Side-chain preferences of a minibinder against a DUF4176 protein

The binder covers a patch of strands, loops and short helical stretches on a DUF4176 domain-containing protein from Bacillales. This surface mixes aromatic and aliphatic side chains with acidic residues and exposed backbone. All structures and binding effects reported here are computed, and none is measured.

Target sequence: MTVRFNTTALHIGEDLLPIGSVVRMEGVEPNIMIYGRKQSGIGGGDRVWDYVGCPYPQGHLSSDTNLFFDHEHIRELIFKGLETAGEIELRKELRRLTAEKN

Starting binder, 85 residues: QKVQYTPEGGYLANFAKIHVGISPEEFKKIIKELKSLSEEEKEKRIEEIAKEFLELYEKRQEPLSELTQKLMILFIKDSLEALAR

Backbone model:
Amino acid sequence: MTVRFNTTALHIGEDLLPIGSVVRMEGVEPNIMIYGRKQSGIGGGDRVWDYVGCPYPQGHLSSDTNLFFDHEHIRELIFKGLETAGEIELRKELRRLTAEKN
Amino acid sequence: QKVQYTPEGGYLANFAKIHVGISPEEFKKIIKELKSLSEEEKEKRIEEIAKEFLELYEKRQEPLSELTQKLMILFIKDSLEALAR
Repeated sequence: MTVRFNTTALHIGEDLLPIGSVVRMEGVEPNIMIYGRKQSGIGGGDRVWDYVGCPYPQGHLSSDTNLFFDHEHIRELIFKGLETAGEIELRKELRRLTAEKN
Repeated sequence: QKVQYTPEGGYLANFAKIHVGISPEEFKKIIKELKSLSEEEKEKRIEEIAKEFLELYEKRQEPLSELTQKLMILFIKDSLEALAR
């Protein structure tokens, strides 16, 4: 399998993915776009999830369509969001802050 | 309440339970019905169910704008289609 096929697989990695990333998970029918990280939901407030996302391509429809999930639940990275210096700095800070609470 | 990832649960099933008021048992019956239909009848039935889900959702939650209603129906339809495949 050498033609164009294999080279489009995106590596998930161990670090938090940037917001704007689109992922697939088993048992989750739509693709999910990540729009928040290290969040807890309204009313559910005591657990911090690695990600919150919304259906793709429909986008954010209401707070009720938010999906909270962890990095380990991701089965495929379809699109990796923008990585700026600011995003990389925030990623490190998020990991540090939530490691203290764990 | 919020929809959370679980290894056992489906995204739409959990949305339906939490925000629409459809029991897991009723949801399973809906999926079984859809899988038993021809593709033509399945498409028609999925549209009917998605509209019913939206109606029930709006009774329990704040109303949505007309455009958001249409997008919500598309999200529900896409998810039902995937489950009934």

Each design modifies the working design, the best one so far, and is compared with it. Changed residues belong to the binder, and the partners they touch belong to the target.

1. Q4Y/F75W changes Gln4, which lies against target Trp49, and Phe75, which meets Pro55, Gln58 and Leu61 from helix 4. In a word, predicted binding is worse. Tyr4 adds Phe68 and Trp75 adds Pro30 and Thr65, but binder Leu12 and Ser79 lose Glu29. The larger rings may displace other contacts.

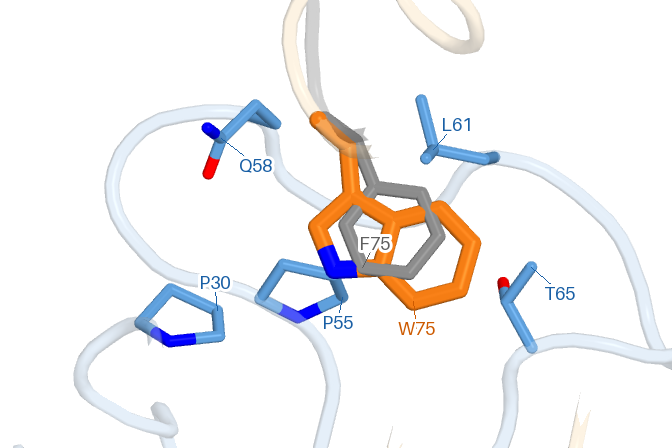
F75W beside target Pro30, Pro55, Gln58, Leu61 and Thr65, with the old side chain gray, the new one orange and the target blue. Only one of the repeated predictions is pictured each time, with dashes for its possible hydrogen bonds; only those that persist from model to model count as bonds in the text.

2. D78N/S79T alters helix 4, where Asp78 hydrogen-bonds to target Gln58 and Ser79 touches Glu29. Predicted affinity falls. Thr79 keeps its partner, but Asn78 only grazes Gln58, and binder Tyr11 and Leu12 lose backbone hydrogen bonds to Gly27 and Glu29. These polar losses may explain the decline.

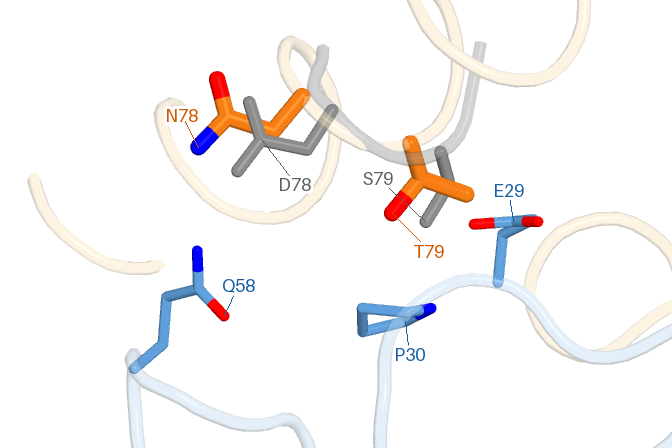
D78N/S79T with target Glu29, Pro30 and Gln58.

3. Y5S/L83P replaces loop residue Tyr5, which rests on target Met25, Val28, Phe69 and His73 and hydrogen-bonds to the backbones of Glu26 and Phe68, and Leu83, which touches Glu29. The pair likely disfavors complex formation strongly. No reliable binding arrangement emerges. Serine cannot fill the ring's space and proline may disrupt helix 4, so either could be responsible.

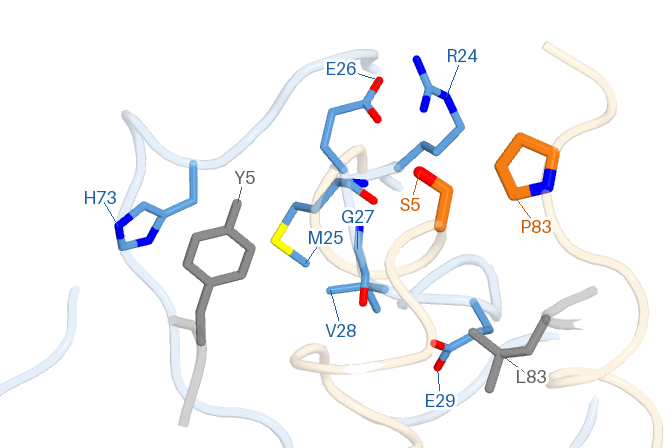
Y5S/L83P laid onto the earlier pose, near target Met25, Glu26, Val28, Glu29 and His73.

4. V3W/Q61K changes Val3, whose backbone pairs with target Phe68, and loop residue Gln61, which grazes Asp64. Compared with the working design, this binder shows a predicted loss of affinity. Trp3 spreads across Asp64, Thr65, Asn66 and Leu67, and Lys61 forms a salt bridge with Asp64. These added contacts leave the loss unexplained.

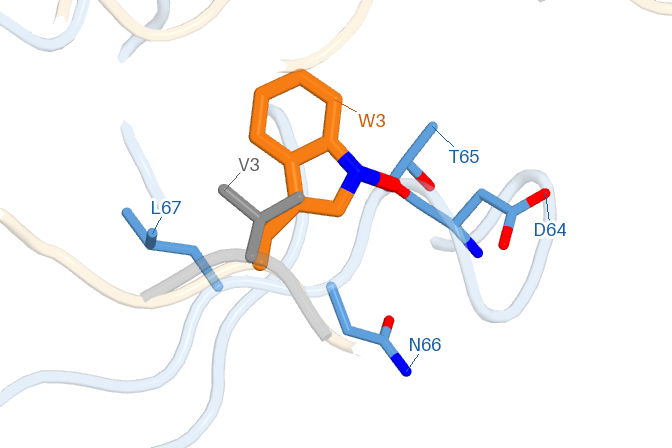
V3W with target Asp64, Thr65, Asn66 and Leu67.

5. K2N replaces Lys2, which lies against target Gly41 and Phe68. The change merits attention because it improves predicted binding. Asn2 keeps both partners and hydrogen-bonds to the Ile42 backbone, suggesting that a short amide suits the exposed main chain of this loop. K2N enters the working design.

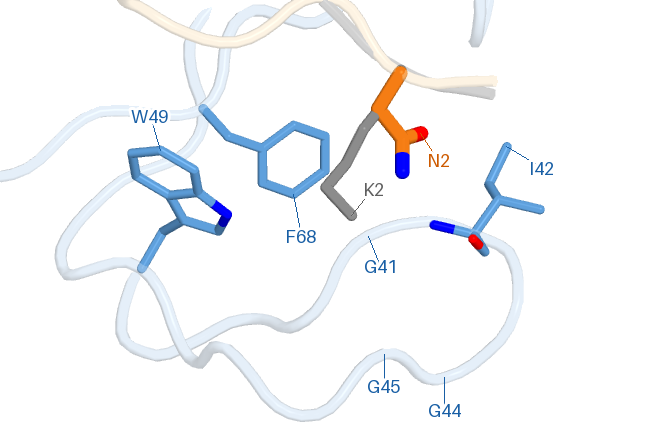
K2N with target Gly41, Ile42, Trp49 and Phe68.

6. Q61H/F75L changes Gln61, at the fringe of target Asp64, and Phe75, set against Pro55, Gln58 and Leu61. The prediction, in a word, is better. His61 hydrogen-bonds to Asp64, while Leu75 adds Pro30 and Thr65. Trp75 reaches the same partners in design 1, so any benefit of leucine may lie in its compact fit. Both changes are retained, their separate effects unknown.

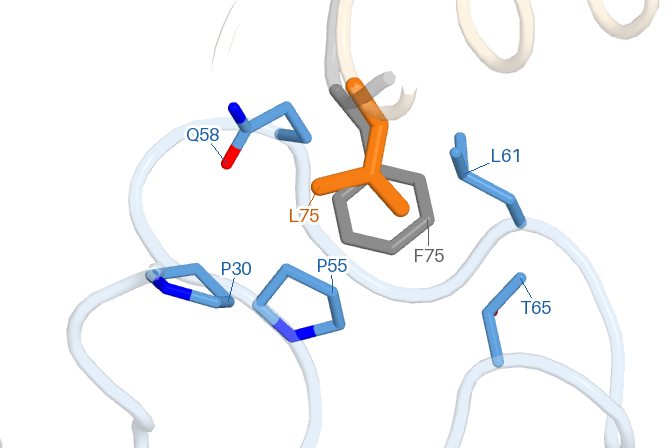
F75L with target Pro30, Pro55, Gln58, Leu61 and Thr65.

7. Y5K/F15M removes Tyr5 from target Met25, Val28, Phe69 and His73, and Phe15 of helix 1 from Asp64. Predicted affinity drops sharply. Lys5 finds no stable partner, Met15 touches Thr65, and the binder shifts, loosening Asn2. A flexible, charged chain is probably a poor match for this largely nonpolar patch.

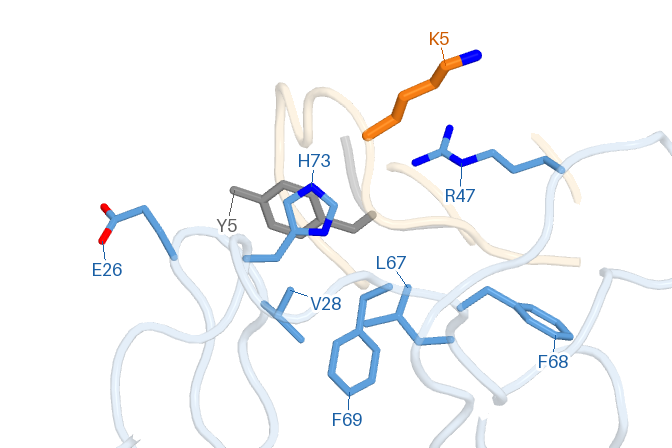
Y5K with target Val28, Phe68, Phe69 and His73.

8. V3L/L71A changes Val3, now touching target Leu67 as well as pairing with Phe68, and Leu71 of helix 4, which meets Leu61. The pair likely favors complex formation. Leu3 moves to Thr65, Ala71 still reaches Leu61, and binder Asn2 gains hydrogen bonds to the Ile42 and Ser63 backbones. The N-terminal loop may sit better, and both changes are carried forward.

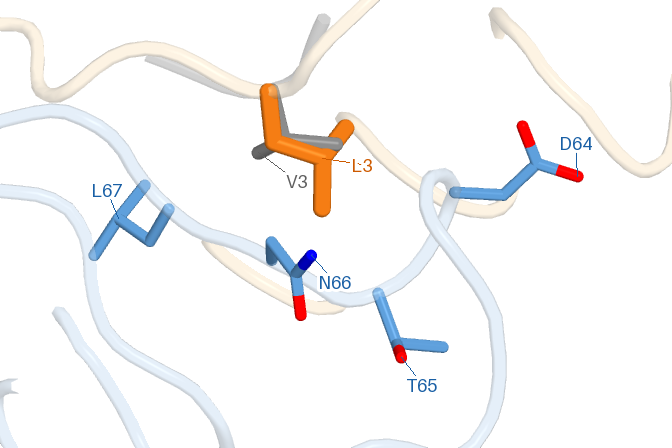
V3L with target Asp64, Thr65, Asn66 and Leu67.

9. L3V/Y5F shortens Leu3, which touches target Thr65, and removes the hydroxyl of Tyr5, set against Met25, Val28, Phe69 and His73. Relative to the working design, the modelled loss of affinity is large. Phe5 keeps these partners, Val3 returns to Leu67, and binder Asn2 loses contacts with Gly41 and Ile42. The loosened terminus may contribute, but the contacts do not explain so large an effect.

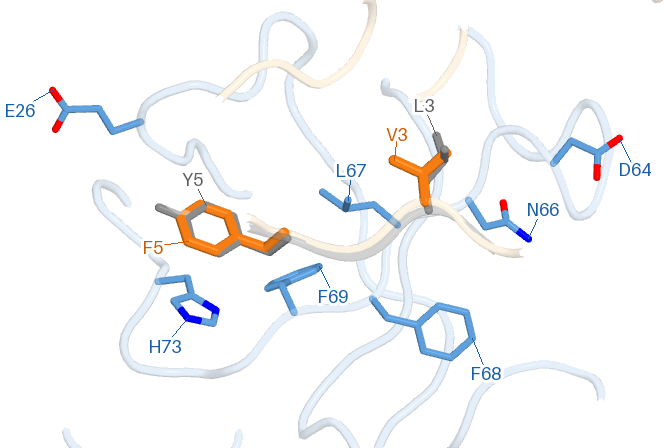
L3V/Y5F with target Leu67, Phe68, Phe69 and His73.

10. T68L/M72H changes two helix 4 residues that meet target Leu61, with Met72 also touching Thr65. The pair is of interest because it impairs predicted binding. Leu68 scarcely reaches Leu61, and His72 loses Thr65. A rigid, polar ring may follow this surface less closely than methionine does.

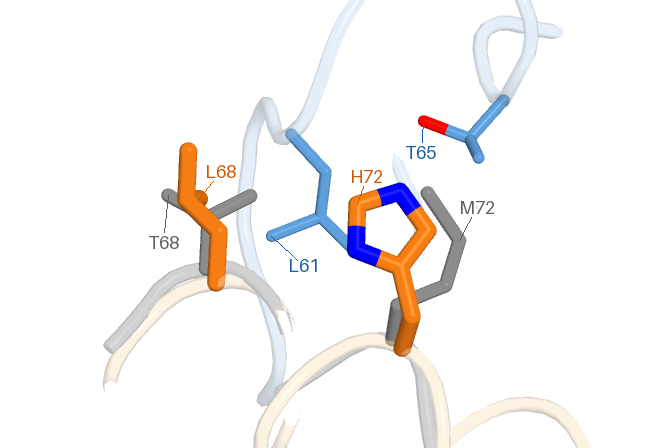
T68L/M72H with target Leu61 and Thr65.

11. L3I/Y11Q changes Leu3, against target Thr65, and Tyr11 of helix 1, which covers Val28, Pro30 and Leu67 and hydrogen-bonds to Gly27, Glu29 and the Thr65 backbone. In short, predicted binding is much worse. Gln11 loses only the Thr65 bond, Ile3 shifts to Leu67, and binder Asn2 loses its backbone pairing with Ile42. Both the missing phenol and the branching of isoleucine near the backbone could matter.

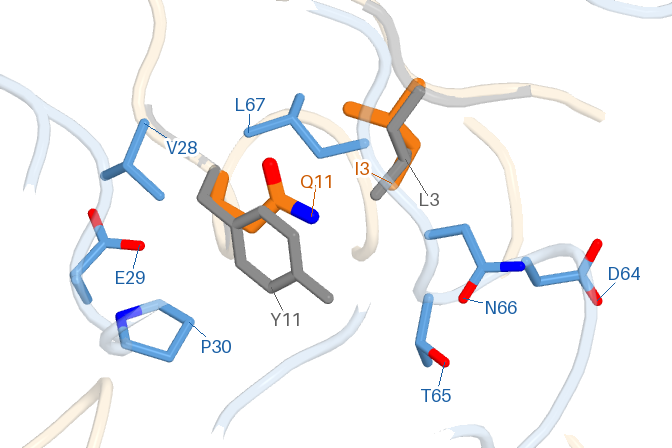
L3I/Y11Q with target Val28, Pro30, Thr65 and Leu67.

12. Q1V/N2V replaces Gln1, which brushes target Ile42 and Gly43, and Asn2, which touches Gly41, Ile42 and Phe68 and hydrogen-bonds to the Ile42 and Ser63 backbones. Computed affinity declines. Val1 grazes Asp64, and Val2 keeps only Phe68, probably because it has no amide to offer the target's main chain.

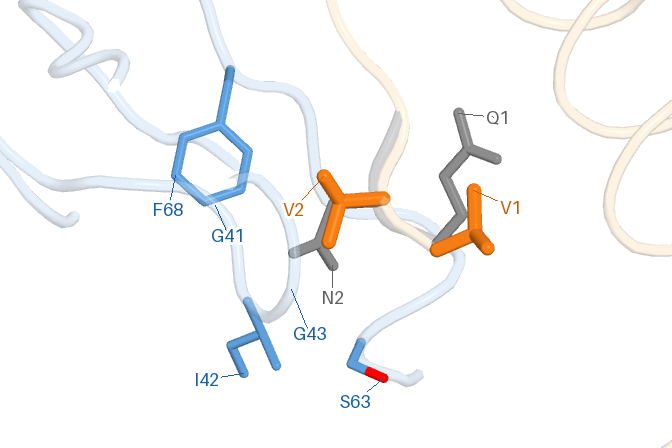
Q1V/N2V with target Gly41, Ile42, Ser63 and Phe68.

13. Q1Y/G10A changes two residues in marginal contact, Gln1 near target Ile42 and Gly43, and Gly10 near Gly27 and Glu29. The pair likely disfavors complex formation. Tyr1 settles on Ile42 and Gly43, and Ala10 pairs its backbone with Gly27, but binder Asn2 no longer packs against Ile42. The new ring may compete with its neighbor.

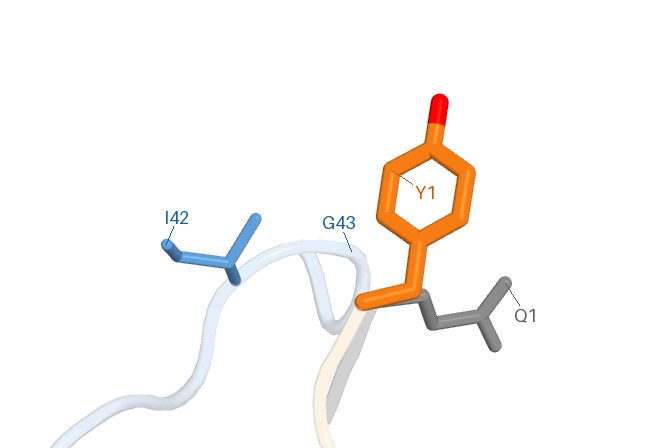
Q1Y with target Ile42 and Gly43.

14. L12Y/L74N replaces Leu12 of helix 1, whose backbone bonds to target Glu29, and Leu74 of helix 4, which skims Gln58. Against the working design, predicted affinity is far lower. Tyr12 keeps its bond, and binder Asn74 and Asp78 both hydrogen-bond to Gln58, but Asn2 and Leu3 lose contacts. The leucines may support the binder's own fold, which interface contacts would not reveal.

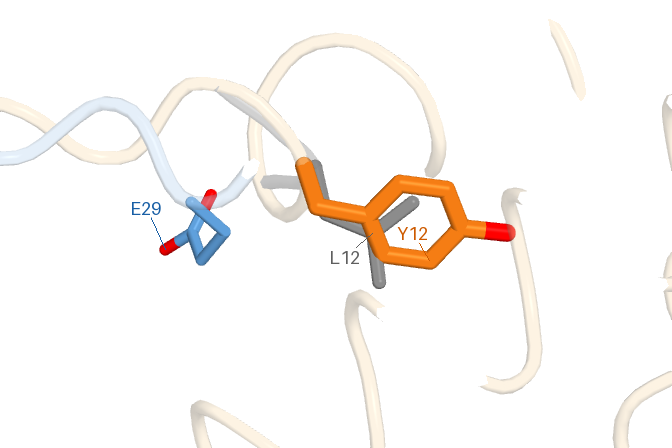
L12Y with target Glu29.

15. Y5G/F15Y takes Tyr5 away from target Met25, Val28, Phe69 and His73, and adds a hydroxyl to Phe15, which rests on Asp64 and Thr65. The pair is notable because it greatly impairs predicted binding. Tyr15 keeps its partners, whereas Gly5 retains only the backbone bond to Phe68. The vacated patch is the likelier cause.

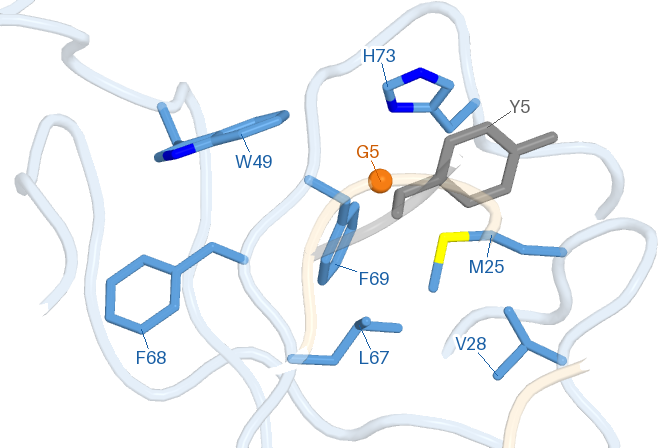
Y5G with target Met25, Val28, Phe68, Phe69 and His73.

16. Q4H/G9L changes Gln4, against target Trp49, and loop residue Gly9, which grazes Gly27. In a word, the predicted effect is neutral. His4 still meets Trp49, and Leu9 has no lasting partner, so the interface appears little altered. Neither change is adopted.

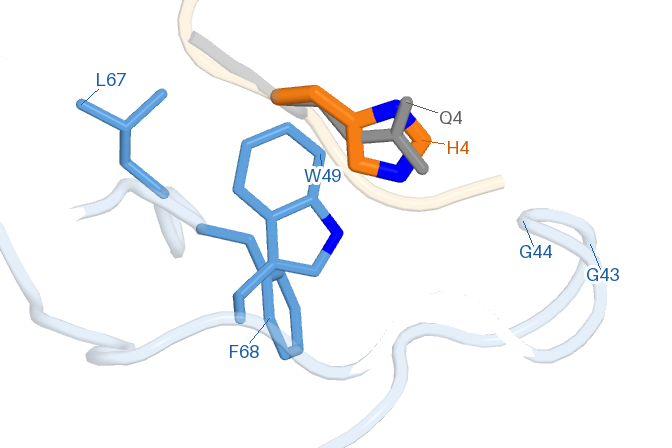
Q4H with target Trp49, Leu67 and Phe68.

17. L3K/S65D changes Leu3, against target Thr65, and binder Ser65, a loop residue without a stable partner. Predicted affinity worsens. Asp65 also finds no partner, while Lys3 reaches Gly43 and Asp64 and bonds to the Ser63 backbone. Binder Asn2 loses its own Ser63 bond and its backbone pairing with Ile42, suggesting that lysine displaces it.

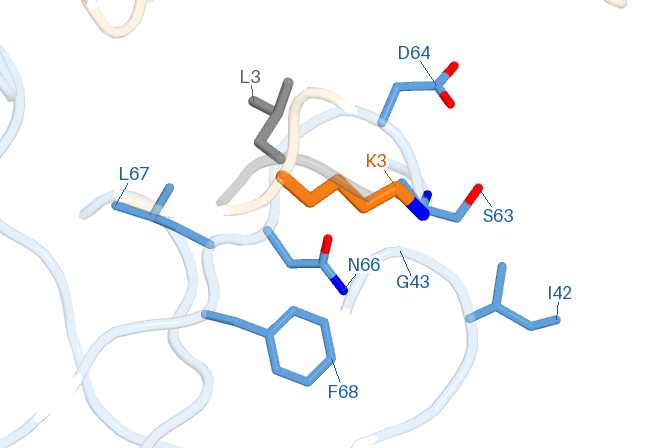
L3K with target Ile42, Gly43, Ser63 and Asp64.

The best binder overall is design 8, carrying K2N/V3L/Q61H/L71A/F75L. Its interface is modelled with confidence, and it is predicted to bind far better than the starting design.

Final binder: QNLQYTPEGGYLANFAKIHVGISPEEFKKIIKELKSLSEEEKEKRIEEIAKEFLELYEKRHEPLSELTQKAMILLIKDSLEALAR

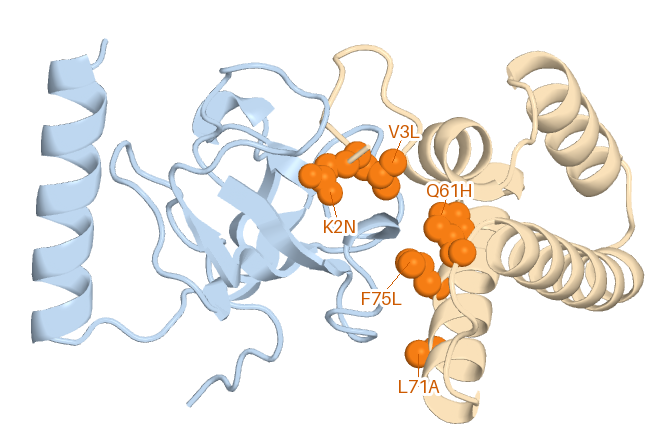
The final complex, with the target pale blue, the binder pale orange and side chains that differ from the start as orange spheres.

On this target, the predictions favor an N-terminal loop paired with the Phe68 backbone. Within that loop, they favor a short amide at binder position 2 for the Ile42 and Ser63 main chain, leucine at 3 against Thr65, and tyrosine at 5 over Met25, Val28, Phe69 and His73. Position 4 appears to accept glutamine or histidine. Along the helices, they favor tyrosine at 11, bridging Val28, Pro30 and Leu67 to the Thr65 backbone, and modest nonpolar side chains at 71, 72 and 75 around target Leu61. Histidine at binder position 61 offers a hydrogen bond to Asp64.

The predictions argue against replacing either tyrosine, placing tryptophan at 3 or 75, disturbing Leu12 and Leu74 together, or adding contacts at the expense of Asn2. Only K2N is tested alone, so the other preferences are inferences from paired changes.